Nanobody design against a bacterial cupin domain

The target was a cupin type-2 domain-containing protein from bacteria, possibly a single domain of a longer chain. The site lay across several strands and their neighbouring loops, and mixed hydrophobic side chains with charged ones.

Target sequence: MIADDFLKLDEADEAARLQASDNLFHVLFKRDDFSMELFAPRGTDTQTPHTQDEVYVISSGQSQFLRGDQVVSVRAGDALFVPAGMVHRFFDFSDDFRTWVIFFGPEGGCK

Starting nanobody: EVQLVESGGGVVQPGGSLRLSCVASRIILSDNITAWYRQTPGNQRDWLATITGEGGPSYADSVKGRFTVSRDNAKNTVYLQMNSLRPEDTALYYCRDLDGDYWGQGTLVTVSS

Modelled complex:
Amino acid sequence: MIADDFLKLDEADEAARLQASDNLFHVLFKRDDFSMELFAPRGTDTQTPHTQDEVYVISSGQSQFLRGDQVVSVRAGDALFVPAGMVHRFFDFSDDFRTWVIFFGPEGGCK
Amino acid sequence: EVQLVESGGGVVQPGGSLRLSCVASRIILSDNITAWYRQTPGNQRDWLATITGEGGPSYADSVKGRFTVSRDNAKNTVYLQMNSLRPEDTALYYCRDLDGDYWGQGTLVTVSS
Repeated sequence: MIADDFLKLDEADEAARLQASDNLFHVLFKRDDFSMELFAPRGTDTQTPHTQDEVYVISSGQSQFLRGDQVVSVRAGDALFVPAGMVHRFFDFSDDFRTWVIFFGPEGGCK
Repeated sequence: EVQLVESGGGVVQPGGSLRLSCVASRIILSDNITAWYRQTPGNQRDWLATITGEGGPSYADSVKGRFTVSRDNAKNTVYLQMNSLRPEDTALYYCRDLDGDYWGQGTLVTVSS
């Protein structure tokens, strides 16, 4: 069930629910053009560019991250921004890698 | 079936150059994200460079300025140009398709003084 309100999303509880499912991500909150997910990729991250701007806030583990022609290493506590339409991938991520994902703003991204 | 085949490895003096090739079959490299890795005995494979479908290359700090990745779409081939080689560059070099998680067999580069 996707909530349209929350006071707190508990990362440990949501990670346990995600791990108990067959899903790589759960959409936890959605309100208009704003949504929030917990994402835990397995194997290969094959995502395609999204139509909204997005922010990742790493909650667990570590990974390499590709955005356009840039690669950076990330770990829990780091934040990443991806403009709408830009290619991006997590790769070489640890087994415990998880991240919040926040989508926001209009289709095609903010000006 | 998808195959990636690396070639161009060999023995070279410090300061020398080599160009590695990665030829793909059953996938189109220009549609995918291709990466180069290397591995020394007893260690995990280390990421070196990535080239996207749009042709934007990225590099690990350890090779930036010395290694260049490029692509020849007509030959379905990605290259790694390695210049100013050092003994610590001695390794087995792999190409990888990030989209399908396919790996080549590797090509050995030995840099010896």

All structures and binding changes here were computed from modelled interfaces, and none was measured. Residues are numbered sequentially along each chain, without an antibody numbering scheme.

In the starting model, binder I33 in CDR1 and T50 and T52 in CDR2 rested on target L66, with I33 also reaching target R89. Binder S58 hydrogen-bonded to the backbone of target D69 and Q70. In the binder's framework, W47 covered target V71 and F91, and Y37 hydrogen-bonded to target D92. From CDR3, L98 lay against target F91, while R96 and D99 formed salt bridges with target D92 and R89, respectively. A script chose changes to the binder, and each candidate was built on and compared with the best design so far, called the reference.

With I28T, P57A and L98F together, the predicted affinity of the binder for the target rose. Position 28 in CDR1 had no lasting target contact before or after, and position 57 in CDR2 only grazed target D69 either way. F98 sat against target F91 as the leucine had, now pairing two aromatic rings. That made it a plausible contributor, though this candidate could not separate the changes. All three went into the reference.

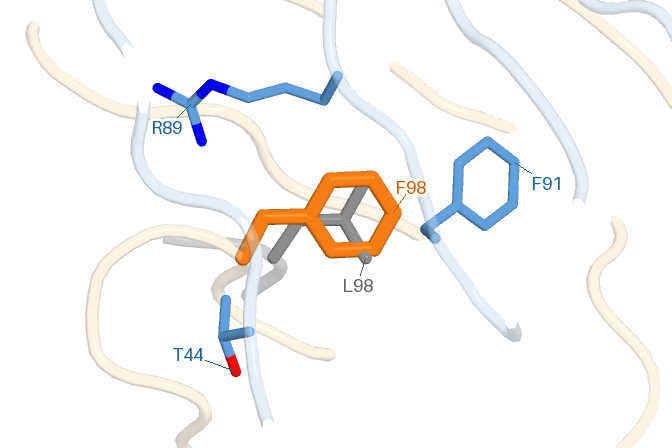
L98F beside target T44, R89 and F91, with the old side chain in gray, the new one in orange and target residues in blue. These views use one predicted model apiece and draw its polar contacts as dashes; the text goes by what most predictions agree on, which may be fewer bonds.

For T52V in CDR2, the model expected binding to fall. The threonine had brushed target L66, G68 and V87, and the valine settled against L66. Valine has nearly the same shape but no hydroxyl, so that group may have mattered in a way the contacts did not show. T52 stayed.

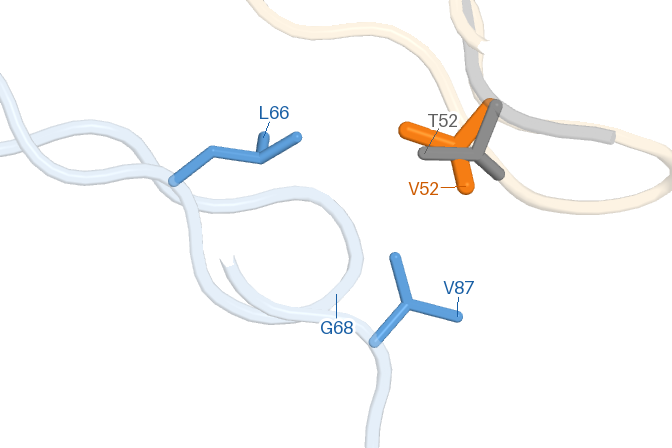
T52V near target L66, G68 and V87.

With T52S, predicted binding weakened sharply, and the model could not place the binder reliably. Serine kept the hydroxyl but lacked the methyl group. Taken with the valine result, this suggested that the spot beside target L66 and V87 needed both features of threonine.

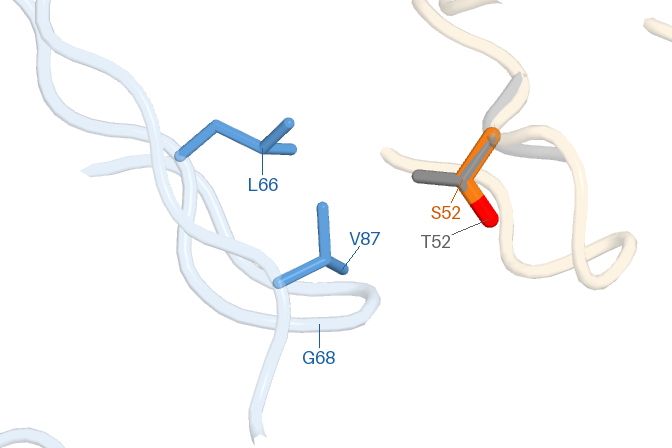
T52S laid onto the earlier design's pose, with target L66, G68 and V87.

With D99L in CDR3, the predicted affinity fell steeply, and no dependable binding pose emerged. The aspartate had formed a salt bridge with target R89. Leucine is similar in size but uncharged, and it probably left the arginine without a partner. D99 was retained.

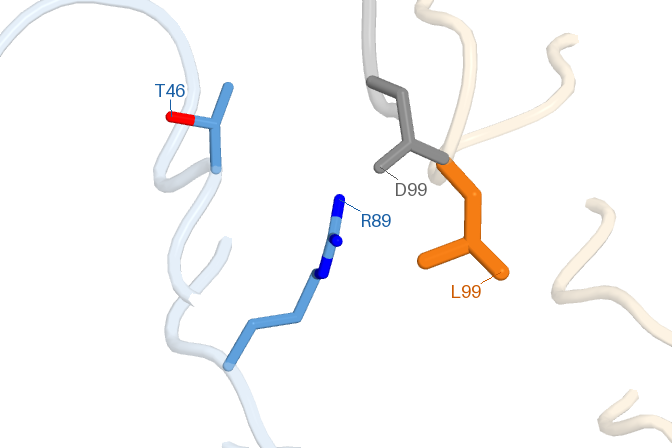
D99L near target T46 and R89.

For G56Y in CDR2, the model expected binding to rise. The glycine had only skimmed target D69, whereas the tyrosine lay across target G68, D69 and V87. Binder T52 now pressed against target L66 and V87, and binder E54 against V87. In exchange, binder I33 left target L66, and binder S58 lost its hydrogen bonds to the target backbone. The broad ring seemed to cover enough loop surface to outweigh those losses, and Y56 joined the reference.

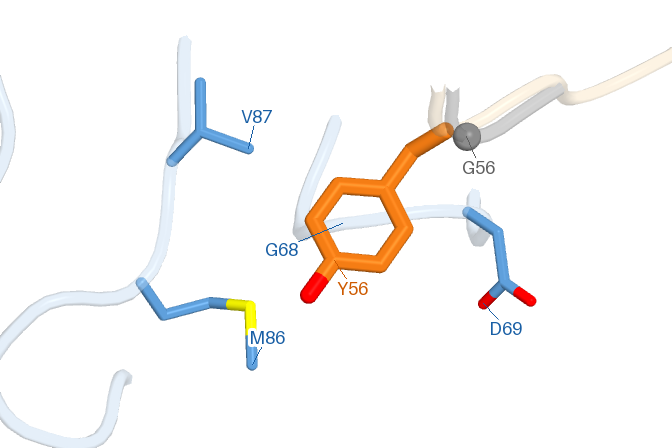
G56Y with target G68, D69, M86 and V87.

With E54W and S58T in CDR2 and D101T in CDR3, predicted binding weakened greatly, and the complex became uncertain. The original residues had touched target V87, D69 and T44, respectively. The changes added a bulky ring, introduced a branch and removed two negative charges, so the loss could not be assigned to any one of them. None was kept.

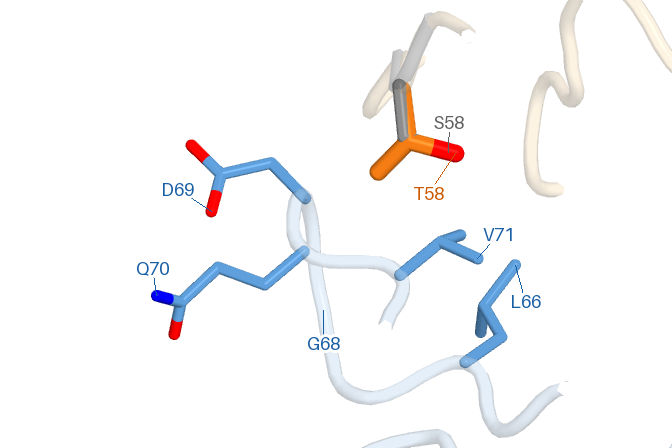
S58T laid onto the earlier design's pose, with target L66, G68, D69, Q70 and V71.

With I33W in CDR1, the predicted affinity dropped a long way. The isoleucine had rested on target R89. The tryptophan kept that contact and also reached target L66 and H88, but binder T52 came away from target V87. The large ring may have crowded the interface despite touching more of the target. I33 remained.

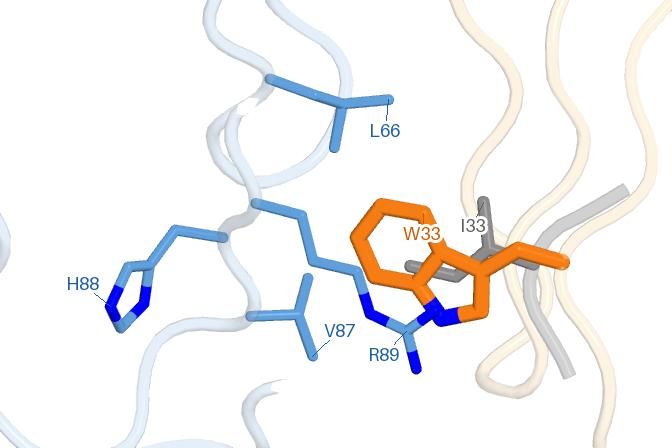
I33W among target L66, V87, H88 and R89.

For T52P, the model expected binding to fall sharply and found no convincing arrangement of the two proteins. The threonine had been packed against target L66 and V87. Proline removes both the hydroxyl and the backbone NH and restricts the chain, which could have distorted CDR2. The change was discarded.

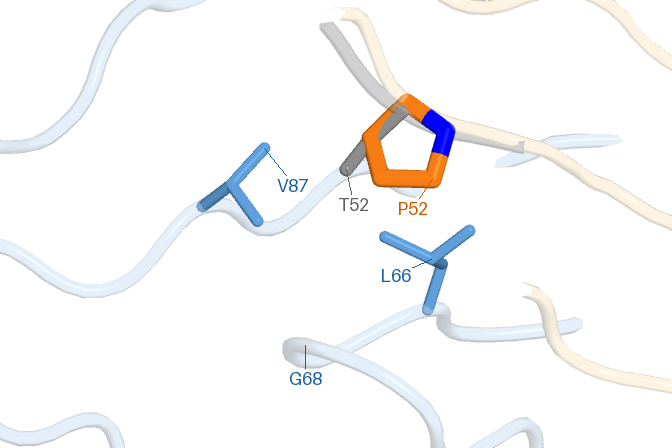
T52P laid onto the earlier design's pose, with target L66, G68 and V87.

With Y56H, predicted binding weakened markedly, leaving the binder's position in doubt. Histidine's smaller, more polar ring was presumably a poor substitute for tyrosine over target G68, D69 and V87. The reference kept Y56.

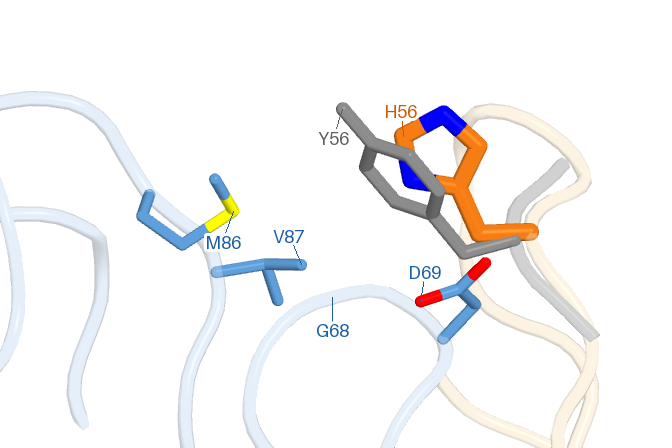
Y56H laid onto the earlier design's pose, with target G68, D69, M86 and V87.

With R96I in CDR3, the predicted affinity fell heavily, and the model gave no trustworthy complex. The arginine had paired with target D92, and a short hydrocarbon side chain could supply neither its reach nor its charge. As at binder position 99, the salt bridge appeared to be important, and R96 stayed.

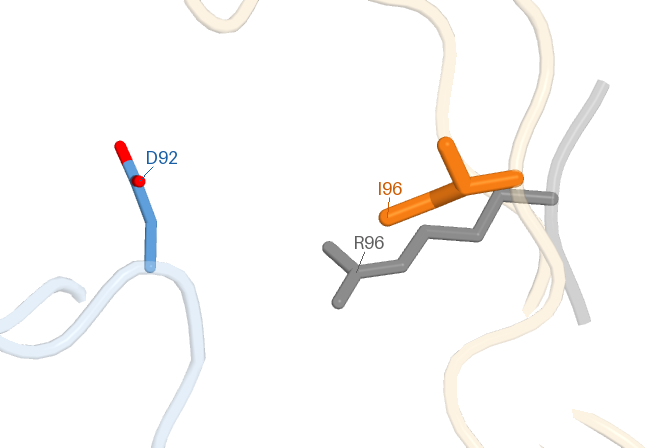
R96I beside target D92.

For S58A in CDR2, the model expected binding to rise. The serine had been touching target D69, and the alanine fitted against both D69 and Q70. Binder I33 regained target L66 as binder T52 let go of it. The serine's hydrogen bonds to the target had already disappeared when Y56 arrived, so shedding an unpaired hydroxyl may have allowed a closer fit. A58 was carried forward.

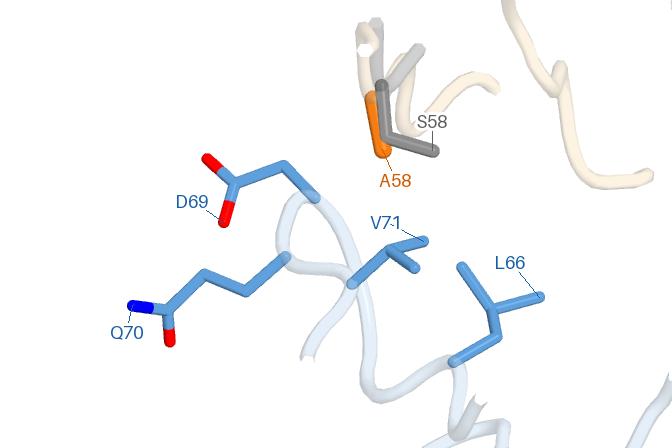
S58A with target L66, D69, Q70 and V71.

With F98L, which restored the original CDR3 residue, predicted binding weakened. Both side chains lay against target F91, but the backbone hydrogen bond to target T44 moved from binder position 98 to D99. Target L66 also passed from binder I33 to T52. This candidate isolated one of the first three changes and supported a contribution from phenylalanine, perhaps through its fit against the target's ring. F98 was kept.

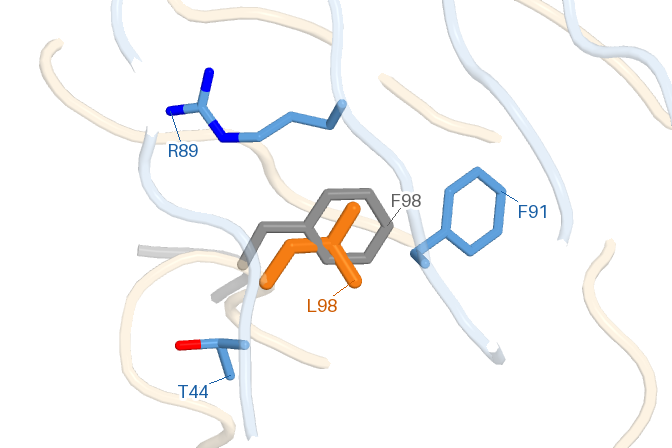
F98L near target T44, R89 and F91.

With T50S in CDR2, the predicted affinity fell steeply, and the binder had no reliable placement. The threonine had leaned on target L66. Serine lacks only its methyl group, which suggested that this small nonpolar contact mattered. T50 remained.

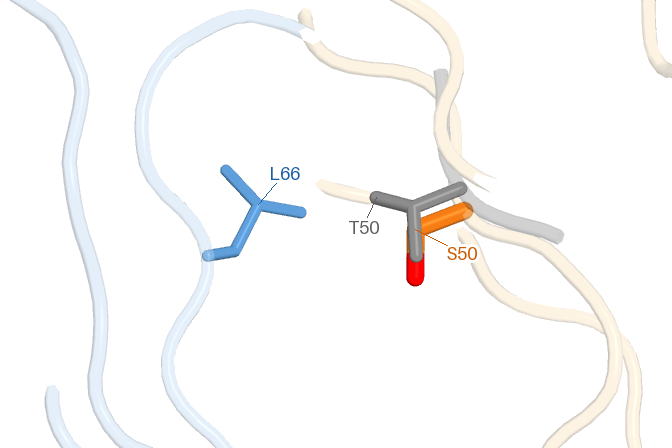
T50S beside target L66.

For Y56G, the model expected binding to fall. The tyrosine by now covered target G68, D69, M86 and V87, while the glycine merely brushed G68 and D69. Binder T52 and E54 both lost target V87, and binder A58 shifted from target D69 to V71. The ring therefore seemed to support its neighbours' contacts as well as its own, and it stayed.

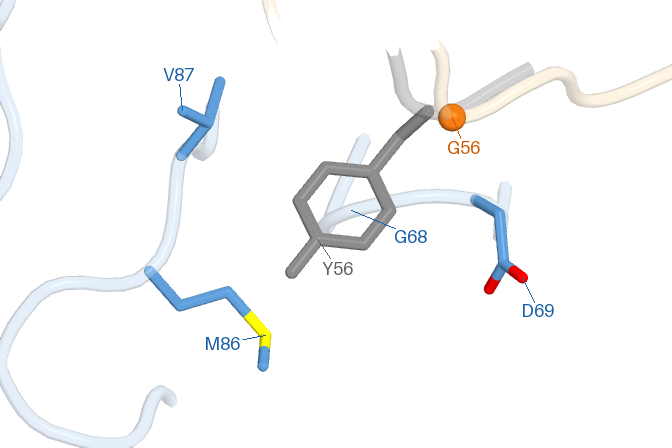
Y56G with target G68, D69, M86 and V87.

With Y56W, predicted binding weakened drastically, and the model did not settle on a credible pose. Tryptophan is also aromatic, but its wider double ring may not have fitted where tyrosine met the target's loops. It was not adopted.

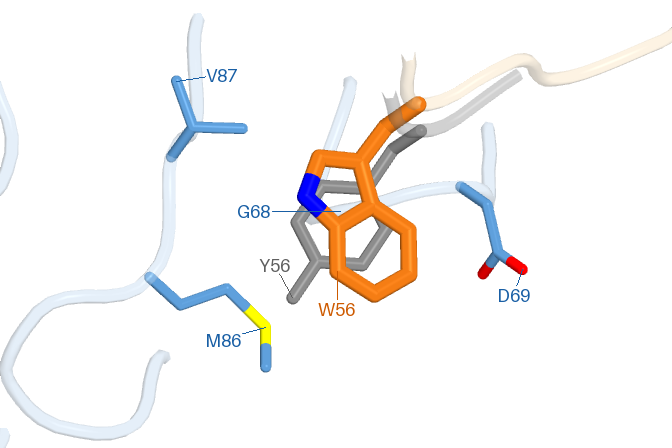
Y56W laid onto the earlier design's pose, with target G68, D69, M86 and V87.

With Y56H, this time on the reference carrying A58, the predicted affinity again fell sharply. The histidine touched target G68 and D69 but missed M86 and V87, and binder T52 and E54 lost V87 too. Histidine and tryptophan both fared worse than glycine, which suggested that an ill-suited ring here cost more than having no side chain. Y56 was retained.

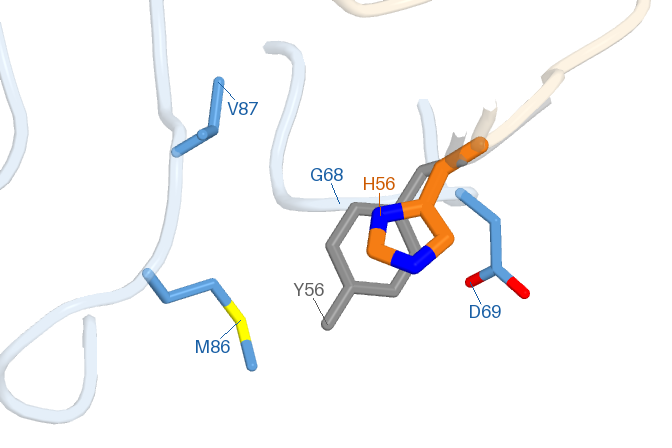
Y56H near target G68, D69, M86 and V87.

For T50N, the model expected binding to fall greatly, and the binder took up a different pose. In place of threonine's contact with target L66, the asparagine hydrogen-bonded to the backbone of target G85 and V87 and lay against V87. Those bonds belonged to the new pose and did not make up the loss. Like serine, asparagine lacks the methyl group that seemed to suit L66. T50 stayed.

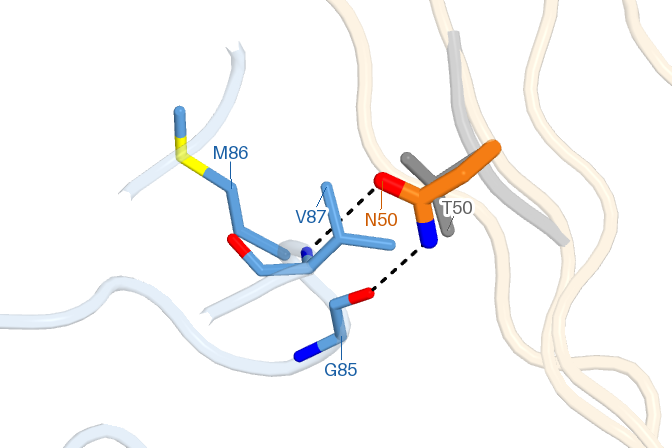
T50N with the old binder laid onto the new pose, showing target G85, M86 and V87.

With T52V, now on the reference carrying Y56 and A58, predicted binding weakened severely, and the pose became uncertain. The threonine had been resting on target V87. The loss was larger than with the earlier valine candidate, perhaps because the remodelled CDR2 relied more on the hydroxyl, though the contacts did not explain it. The reference was unchanged.

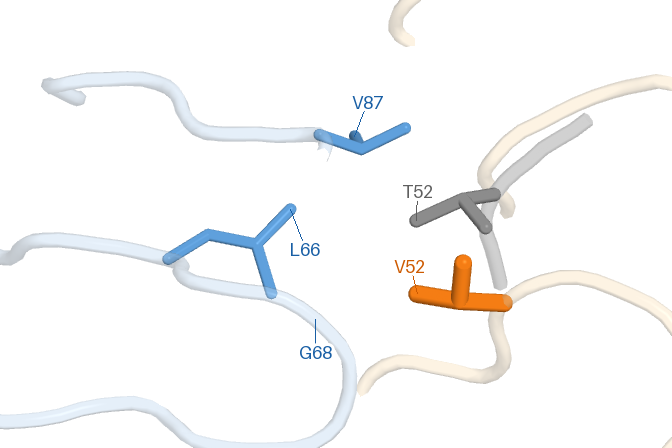
T52V near target L66, G68 and V87.

The best design overall was the S58A candidate, which carried I28T, G56Y, P57A, S58A and L98F. It was predicted to bind far better than the starting nanobody, and its interface was modelled with confidence.

Final sequence: EVQLVESGGGVVQPGGSLRLSCVASRITLSDNITAWYRQTPGNQRDWLATITGEGYAAYADSVKGRFTVSRDNAKNTVYLQMNSLRPEDTALYYCRDFDGDYWGQGTLVTVSS

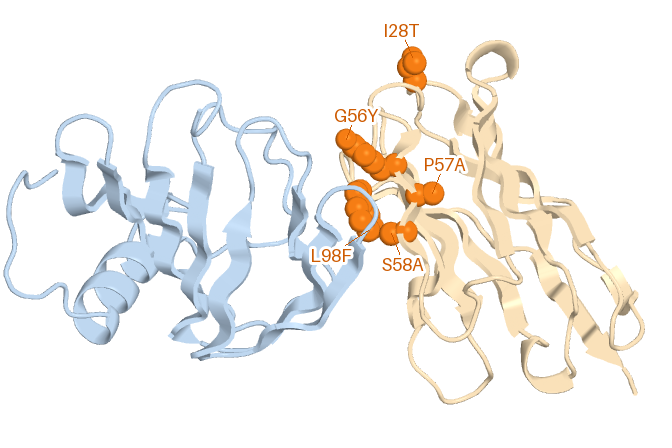
The whole final complex, with the target in pale blue, the binder in pale orange and side chains that differ from the start as orange spheres.

For this target, the predictions favored a binder with complementary charges in CDR3, R96 facing target D92 and D99 facing target R89, and with phenylalanine at 98 against target F91. In CDR2 they favored threonine at 50 and 52 against target L66 and V87, tyrosine at 56 across target G68, D69, M86 and V87, and a small alanine at 58 against target D69 and Q70. Isoleucine at binder position 33 suited the space by target L66 and R89. Framework Y37 and W47 also carried contacts but were never varied, and I28T and P57A were never tested alone. The predictions argued against hydrophobic replacements for either salt bridge, tryptophan at 33 or 56, histidine or glycine at 56, and even close substitutes for the two CDR2 threonines.